Designing a minibinder against tRNA-intron lyase

The target was tRNA-intron lyase, or possibly one domain of it.

Target sequence: MIKAYIHGDKVIVWDRNSAKKLFNEGYFGKLREDRLELSLFEAFYLQEKGKISVYLGDKKLTLKEFYEYCKKNDYRFHFRYVVYRDLRDKELPTKTGLKFGCDFRVYERGVHPLKRGKKSVREHTKWVVFCVPEGFKFSFQELARAVRLAHTIRAQMLWAVVSKDEKVKYFQVKFFKP

Starting binder sequence: KKITPEFKAGNIFFEIDEDGNLDIILSFDNYSITLSDFDSDDYEFSASDDDDNLSVKFKTKDGDIYEIGELDF

This is the structural model for those sequences.
Amino acid sequence: MIKAYIHGDKVIVWDRNSAKKLFNEGYFGKLREDRLELSLFEAFYLQEKGKISVYLGDKKLTLKEFYEYCKKNDYRFHFRYVVYRDLRDKELPTKTGLKFGCDFRVYERGVHPLKRGKKSVREHTKWVVFCVPEGFKFSFQELARAVRLAHTIRAQMLWAVVSKDEKVKYFQVKFFKP
Amino acid sequence: KKITPEFKAGNIFFEIDEDGNLDIILSFDNYSITLSDFDSDDYEFSASDDDDNLSVKFKTKDGDIYEIGELDF
């Protein structure tokens, strides 16, 4: 079982063979020379699928304990994780979008987010995803801002609408210049 | 009062109230999302059914075109 260790908002895999496998085969994390850095979403997904064991210090966390850690770090964690899991179960490489003001950046199947170096990630992003609950009401101004953000990185805007029974529907919003 | 949509394209509805305010409602079994605050005089709308996907386009006075459609992965 692959061991991973919590450090703030990251979860670290130190074993080189395990790190390379997760990075190259599943497109998980950011590979450094000496470690793999996973987001909380990536680590939680991998533990839920039985691929890693997550530790806080010397304590191996149950999935419930790790969930409570994730919620303390991000009050929207559960809601966003419903979408994250759905995307990953559909084999879409998925990264957080914090610096772009979206919930996730999503790539087409088989596209490695970090191929050709660190700076090319935004060139391969297909969708920027905004997670919303069912019944959410948008103004046109909110839509236009989100669409413009996606256009800046040549991606499409994607609404991920989460039902009360935790199913997800996706709507793509395209923008065309005059 | 709510006026019934001028047209329905799959899971997309357009509703115009008595004041001319327009909502675009994306609706399906147990989901909905509403895009609001349109002035019906400022926008042109159309719908198309192309292959297995319905889409709705709207065009602003400035000529910008938005297309909203269901995406199935």

All structures and binding effects described here were predicted by computer, and none were measured.

The first step was D64Y+Y66L+G69M, all in binder strand 7. D64 lay against target F175, Y66 against F140, V147 and F175, and G69 made a backbone hydrogen bond with Q172. The edits were expected to make little difference, so the starting design remained the parent sequence. Y64 reached further, to target F176 and K177, while L66 traded F140 and V147 for L143. M69 kept the backbone bond. Gains and losses may have cancelled.

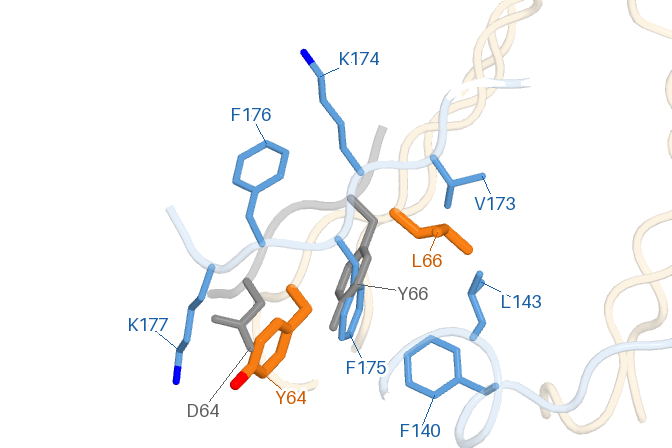
Y66L and D64Y near target F140, L143, F175 and K177, with old side chains gray, new ones orange and target residues blue. Only one of the repeated predictions is pictured each time, with dashes for its possible hydrogen bonds; only those that persist from model to model count as bonds in the text.

Y66V+F73L shrank Y66 and the terminal F73, which rested among target L87, K90, L92, W127, L158 and Y170. This pair was expected to hurt and was dropped. V66 only grazed the target. L73 lost L87 and L158, though its backbone found a hydrogen bond to R109. The smaller side chains probably left hydrophobic surface uncovered.

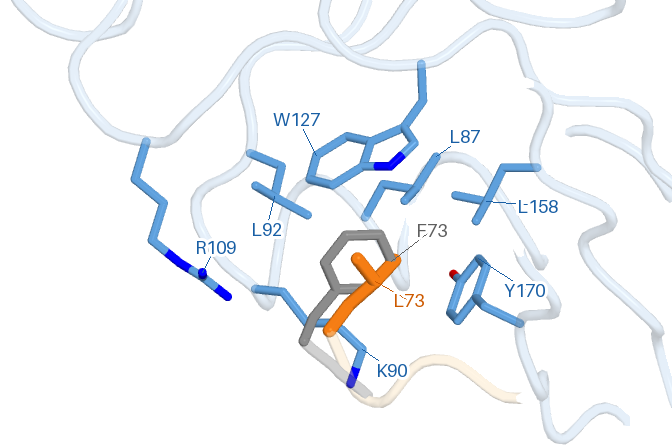
F73L among target L87, K90, L92, R109, W127, L158 and Y170.

Next came T34R+E67L. T34, in strand 4, bonded backbone to backbone with target F136 and F138 and touched K137, while E67 paired likewise with K174. The step was expected to hurt badly, and no reliable complex emerged. Both edits put positive or neutral side chains near target lysines, so the charge balance may have suffered.

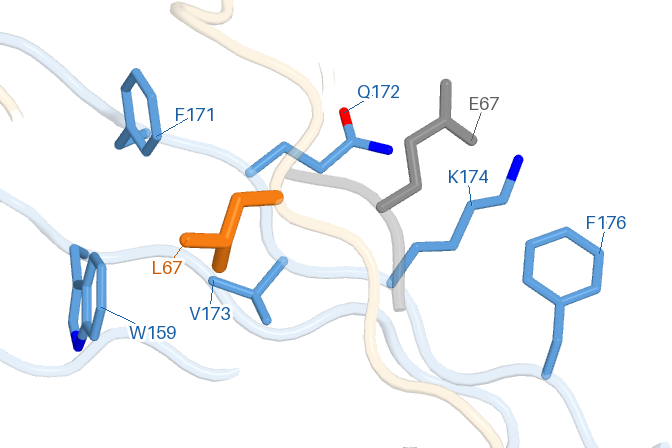
E67L beside target V173, K174 and F176.

In F58L+E70T, the old F58 in strand 6 touched target F140, and E70 in strand 7 touched F171 and formed a salt bridge with K169. These edits were expected to help, and the variant became the parent sequence. L58 had no lasting target contact, T70 lay against K169 and F171, and binder I33 gained V161. The contacts do not readily explain the gain, although threonine generally suits a strand.

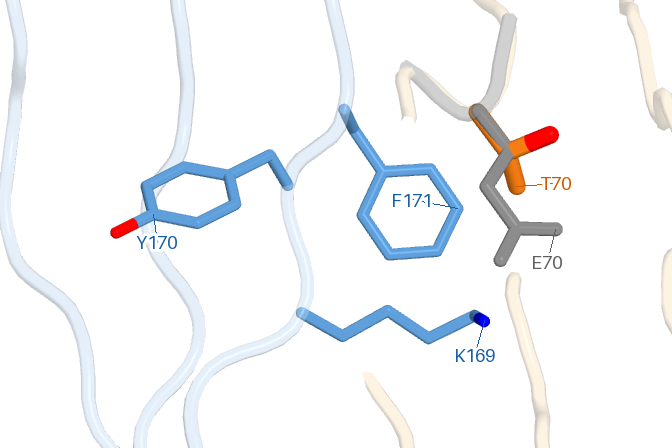
E70T beside target K169, Y170 and F171.

F28D+N30H altered strand 3 and the adjoining loop, where F28 touched target K169 and N30 brushed E134. Binding was expected to stay much the same, and the parent sequence stood. D28 lost contact, H30 still only brushed E134, and binder L26 picked up K169. In this background, F28 seemed to contribute little.

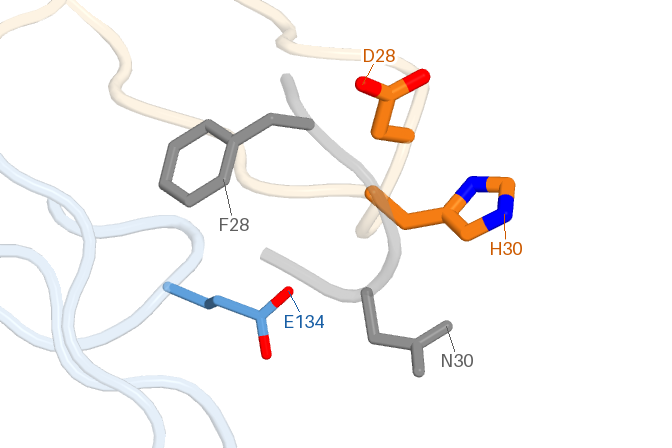
F28D and N30H near target E134, with the old binder laid onto the new pose.

The following step was D23R+Y66E+I68Y. D23, in strand 3, formed a salt bridge with target K137, Y66 covered F140, A144, V147 and F175, and I68 touched W159 and V173. The combination was expected to hurt severely and was discarded. With no trustworthy pose, the cause is uncertain: R23 could repel the lysine, E66 would bring charge into a hydrophobic patch, and Y68 might be too bulky.

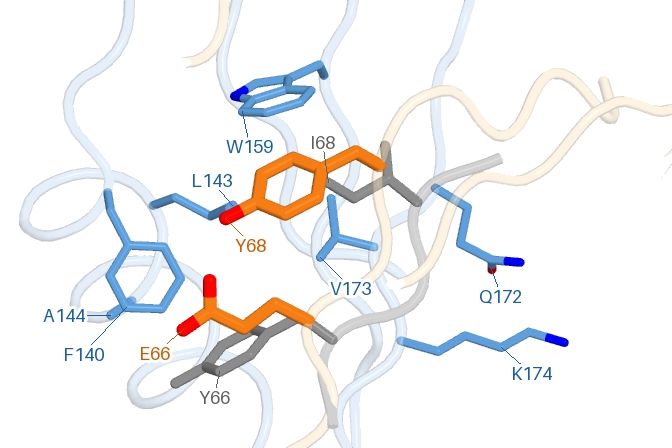
Y66E and I68Y near target F140, L143, W159 and V173, with the variant laid onto the earlier design's pose.

F38L+L71M exchanged hydrophobic loop residues. F38 touched target F140, while L71 sat against W127, L158 and Q172 and made a backbone bond with Y170. The pair was expected neither to help nor to hurt, and was not kept. L38 still reached F140, and M71 retained the leucine's contacts while also packing against Y170. Similar chemistry apparently did a similar job.

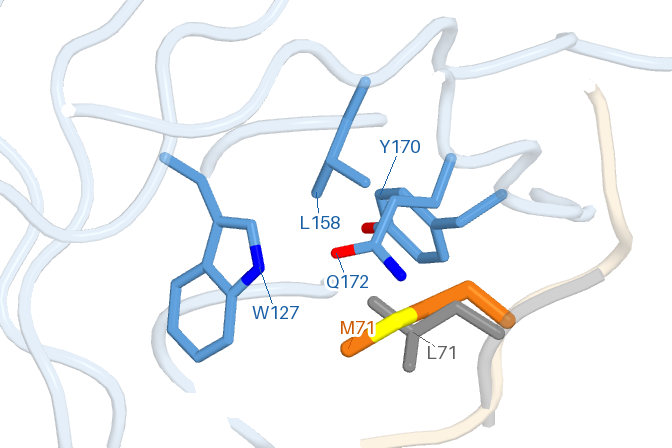
L71M among target W127, L158, Y170 and Q172.

Y43L+E67D changed a loop tyrosine that lay on target F140 and the glutamate paired with K174. It was expected to hurt greatly and was set aside. L43 no longer held on to the target, whereas D67 kept its backbone bond. Lost aromatic packing may have been responsible, or aspartate's poor fit in strands, since the charge was unchanged.

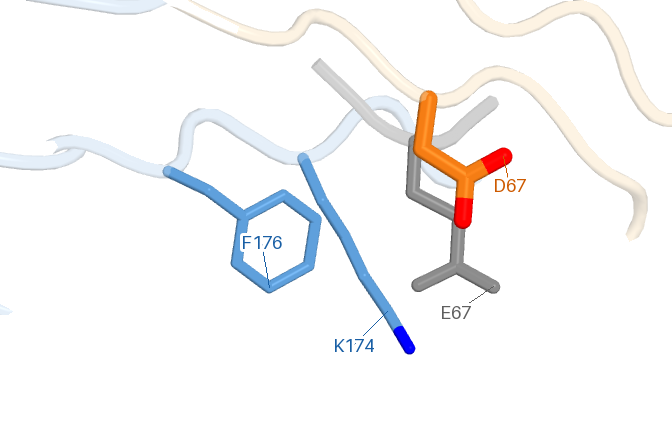
E67D beside target K174 and F176.

D23N+T70D moved a negative charge from D23, the partner of target K137, to position 70, where threonine touched K169 and F171. This was expected to hurt, so the parent sequence was retained. N23 lost contact, while D70 gained a salt bridge with K169. The new bridge apparently did not make up for losing the old one or for placing aspartate in a strand.

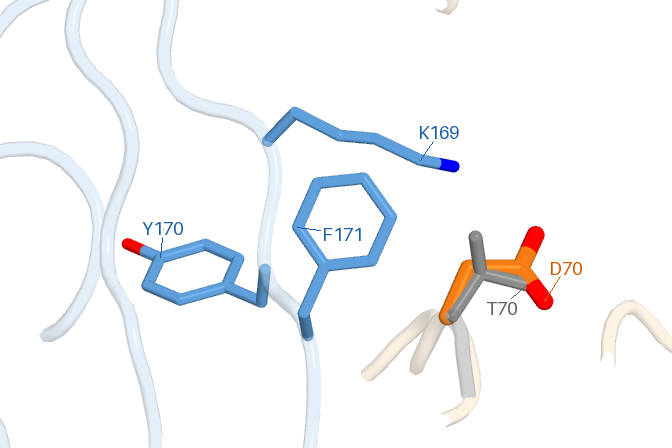
T70D beside target K169, Y170 and F171.

P5E+Y31G replaced a strand 1 proline with no steady target contact and a strand 4 tyrosine that lay on target V161, S163 and K169. The step was expected to help greatly and supplied the new parent sequence. E5 stayed clear of the target and G31 merely skimmed E134, but binder N30 now touched S163 and hydrogen-bonded to D165. F28 lay across V161, K169 and F171, and L54 reached F171. Glycine may have let the neighboring turn settle against the target, though removing a strand proline could also have benefited the fold.

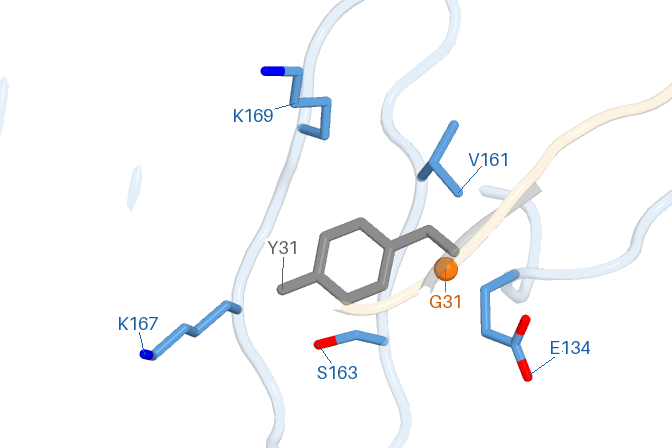
Y31G near target E134, V161, S163 and K169.

F28L+L54F then swapped the side chains of F28, on target V161, K169 and F171, and L54, in strand 6 and also on F171. The swap was expected to hurt substantially and went no further. L28 kept those contacts and added E134, but F54 lost the target, and binder I68 lost W159. The ring at 54 may have disturbed the packing, or the ring at 28 may have become important after the previous step.

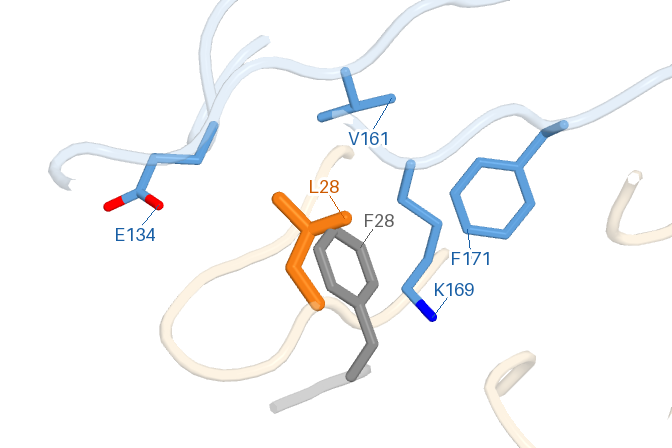
F28L against target E134, V161, K169 and F171.

I33Y+I68T+T70Y involved residues that all touched target F171. I33, in strand 4, also met F138, W159 and V161, and I68 met W159 and V173. Together the edits were expected to hurt badly, leaving no dependable pose, and were rejected. Tyrosines might have crowded this hydrophobic center, while T68 would have made it more polar.

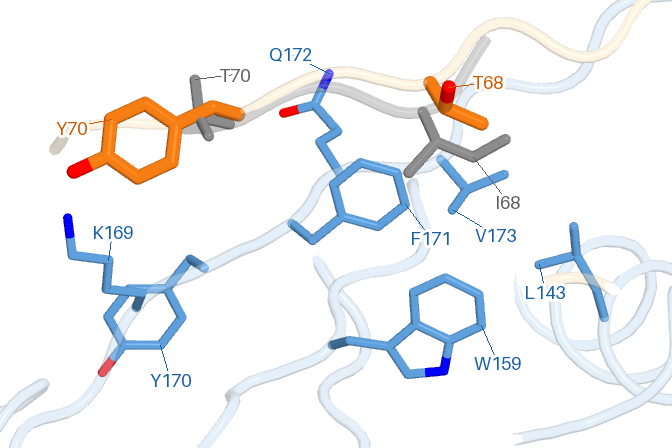
I68T and T70Y near target W159, K169, F171 and V173.

I33K+E67P revisited the same I33 and the E67 backbone pairing with target K174. Here too the edits were expected to hurt severely, and the binder could not be placed reliably. Either could plausibly suffice: lysine would put a charge among hydrophobic residues, and proline lacks the amide hydrogen used in strand pairing.

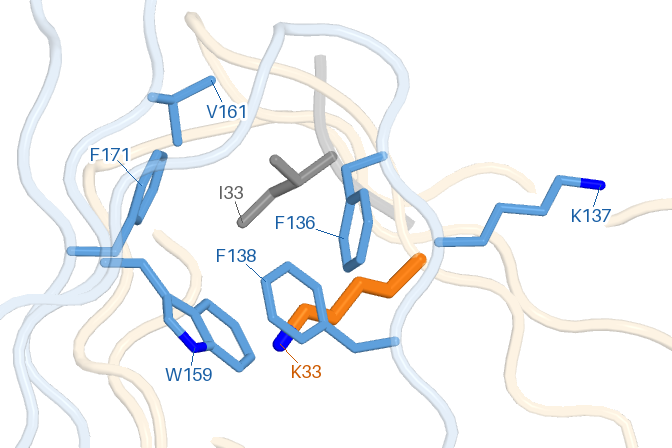
I33K near target F138, W159, V161 and F171, with the variant laid onto the earlier design's pose.

I65L+E67I edited strand 7, where I65 both packed against and paired with target F176, and E67 paired with K174. The pair was expected to hurt a great deal, gave no convincing complex and was dropped. Leucine is less inclined to form strands than isoleucine, and I67 removed an acid beside a target lysine, but neither explanation was tested alone.

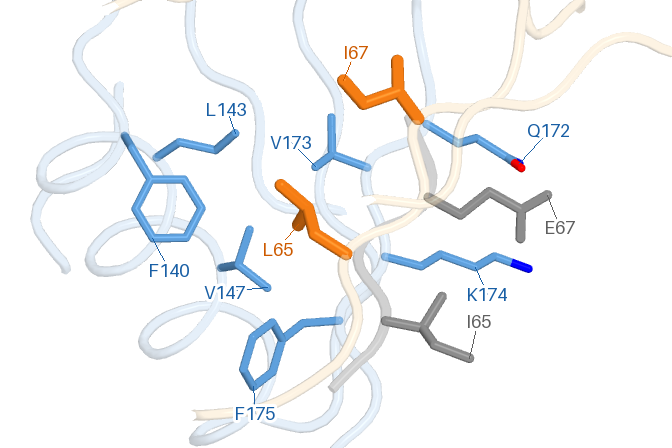
I65L and E67I near target V147, V173, K174 and F175.

G31L+L71I changed the glycine that skimmed target E134 and the leucine against W127, L158 and Q172. It was expected to hurt heavily, and the parent sequence was unchanged. L31 found no stable contact and I71 lost L158. Binder F28 also lost V161 and F171, and N30 stopped packing on S163. This fit the idea that a large side chain at 31, whether tyrosine or leucine, hinders the turn, although I71 may have shared the cost.

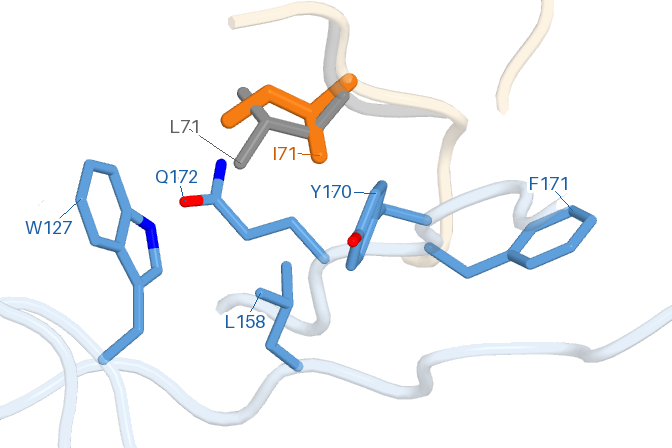
L71I near target W127, L158, Y170 and Q172.

G69D+L71F+F73L reworked the binder's tail. G69 paired with target Q172, L71 touched W127, L158 and Q172, and F73 lay in the patch running from L87 to Y170. The edits were expected to help and were carried forward as the parent sequence. D69 added a salt bridge with K174, F71 extended its packing to Y170 and F171, and L73 gave up only L87. Fuller packing at 71 or the new charge pair may explain the gain. Tolerance of F73L here also hinted that Y66V caused the earlier loss.

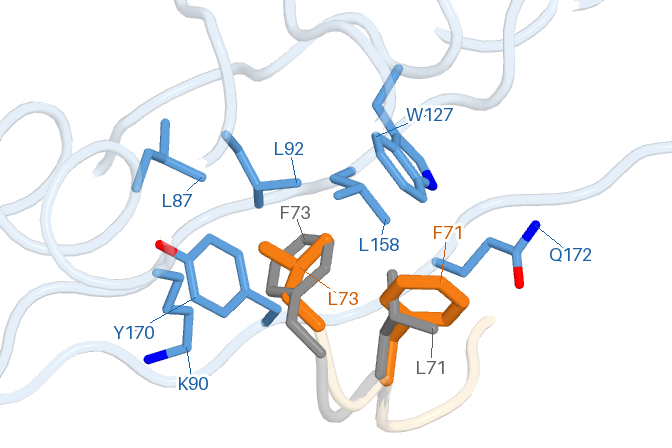
F73L and L71F among target L87, K90, L92, W127, L158 and Y170.

I68V+D69S trimmed I68, which touched target L143, W159 and F171, and removed the acid bridging to K174. No appreciable change in binding was expected, so the parent sequence stayed. V68 kept W159 and F171 and exchanged L143 for V173, while S69 kept only the backbone bond with Q172. The salt bridge therefore seemed dispensable.

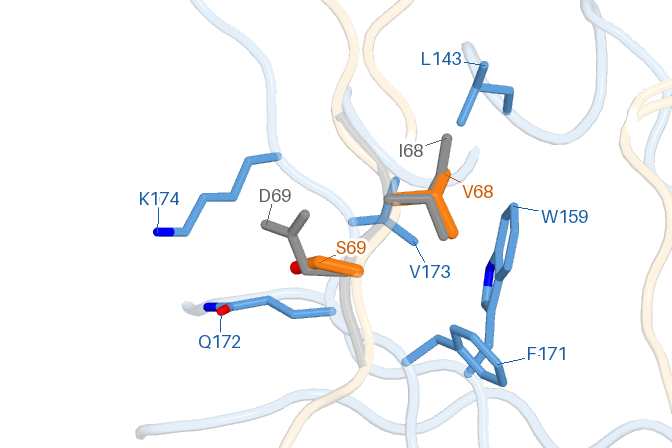
I68V and D69S near target L143, W159, F171, Q172 and K174.

F28P+F71L replaced the rings at 28, on target V161, K169 and F171, and at 71, on W127, L158, Y170, F171 and Q172. This was expected to hurt sharply and was not adopted. The binder shifted, P28 lost K169 and F171, and N30 lost its bonds to S163 and D165. L71 packed only against W127 and Q172. Proline probably distorted the approach to the turn, and leucines at both 71 and 73 may have underfilled their patch.

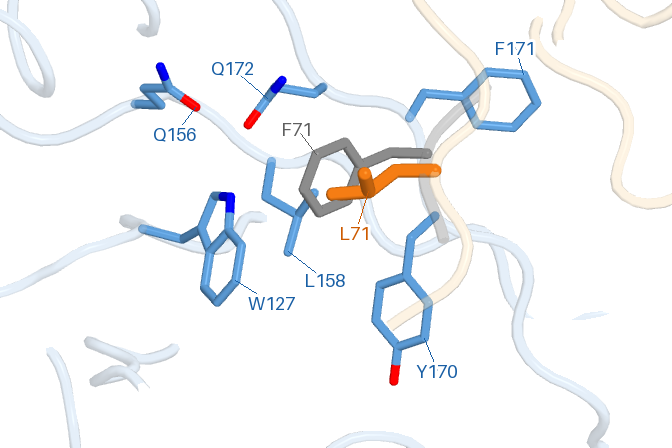
F71L near target W127, L158, Y170, F171 and Q172.

The best design overall carried P5E+Y31G+F58L+G69D+E70T+L71F+F73L. Its interface was modelled with confidence, and it was predicted to bind far better than the starting design.

Final binder sequence: KKITEEFKAGNIFFEIDEDGNLDIILSFDNGSITLSDFDSDDYEFSASDDDDNLSVKLKTKDGDIYEIDTFDL

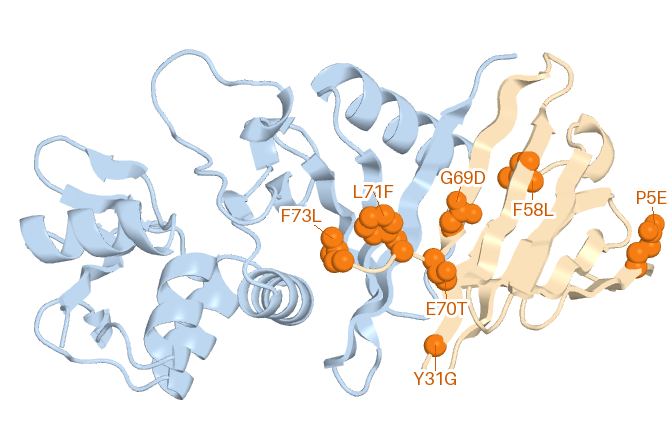
The whole final complex, with the target pale blue, the binder pale orange and side chains that differ from the start as orange spheres.

The predictions favor a binder that pairs backbones with the target on both sides of a hydrophobic surface. Binder residues 32, 34 and 36 paired with target G135, F136 and F138, and residues 65, 67, 69 and 71 with F176, K174, Q172 and Y170. Between them, the favored side chains were isoleucine at 33 and isoleucine or valine at 68, over target W159 and F171. Y43 and Y66 covered the F140 region, with phenylalanine or leucine acceptable at 38. The tail did best with F71 and L73 against target W127, L158 and Y170, and the turn with G31 beside F28 and N30.

The predictions also favor keeping D23, E67 and T70, although salt bridges at 69 and 70 showed no clear benefit. Every step that replaced E67 was expected to hurt greatly. Other things to avoid are charges at 33 or 66, tyrosine at 33 or 68, a large side chain at 31, and proline at 28 or 67. Because every step combined edits, each of these preferences remains an inference.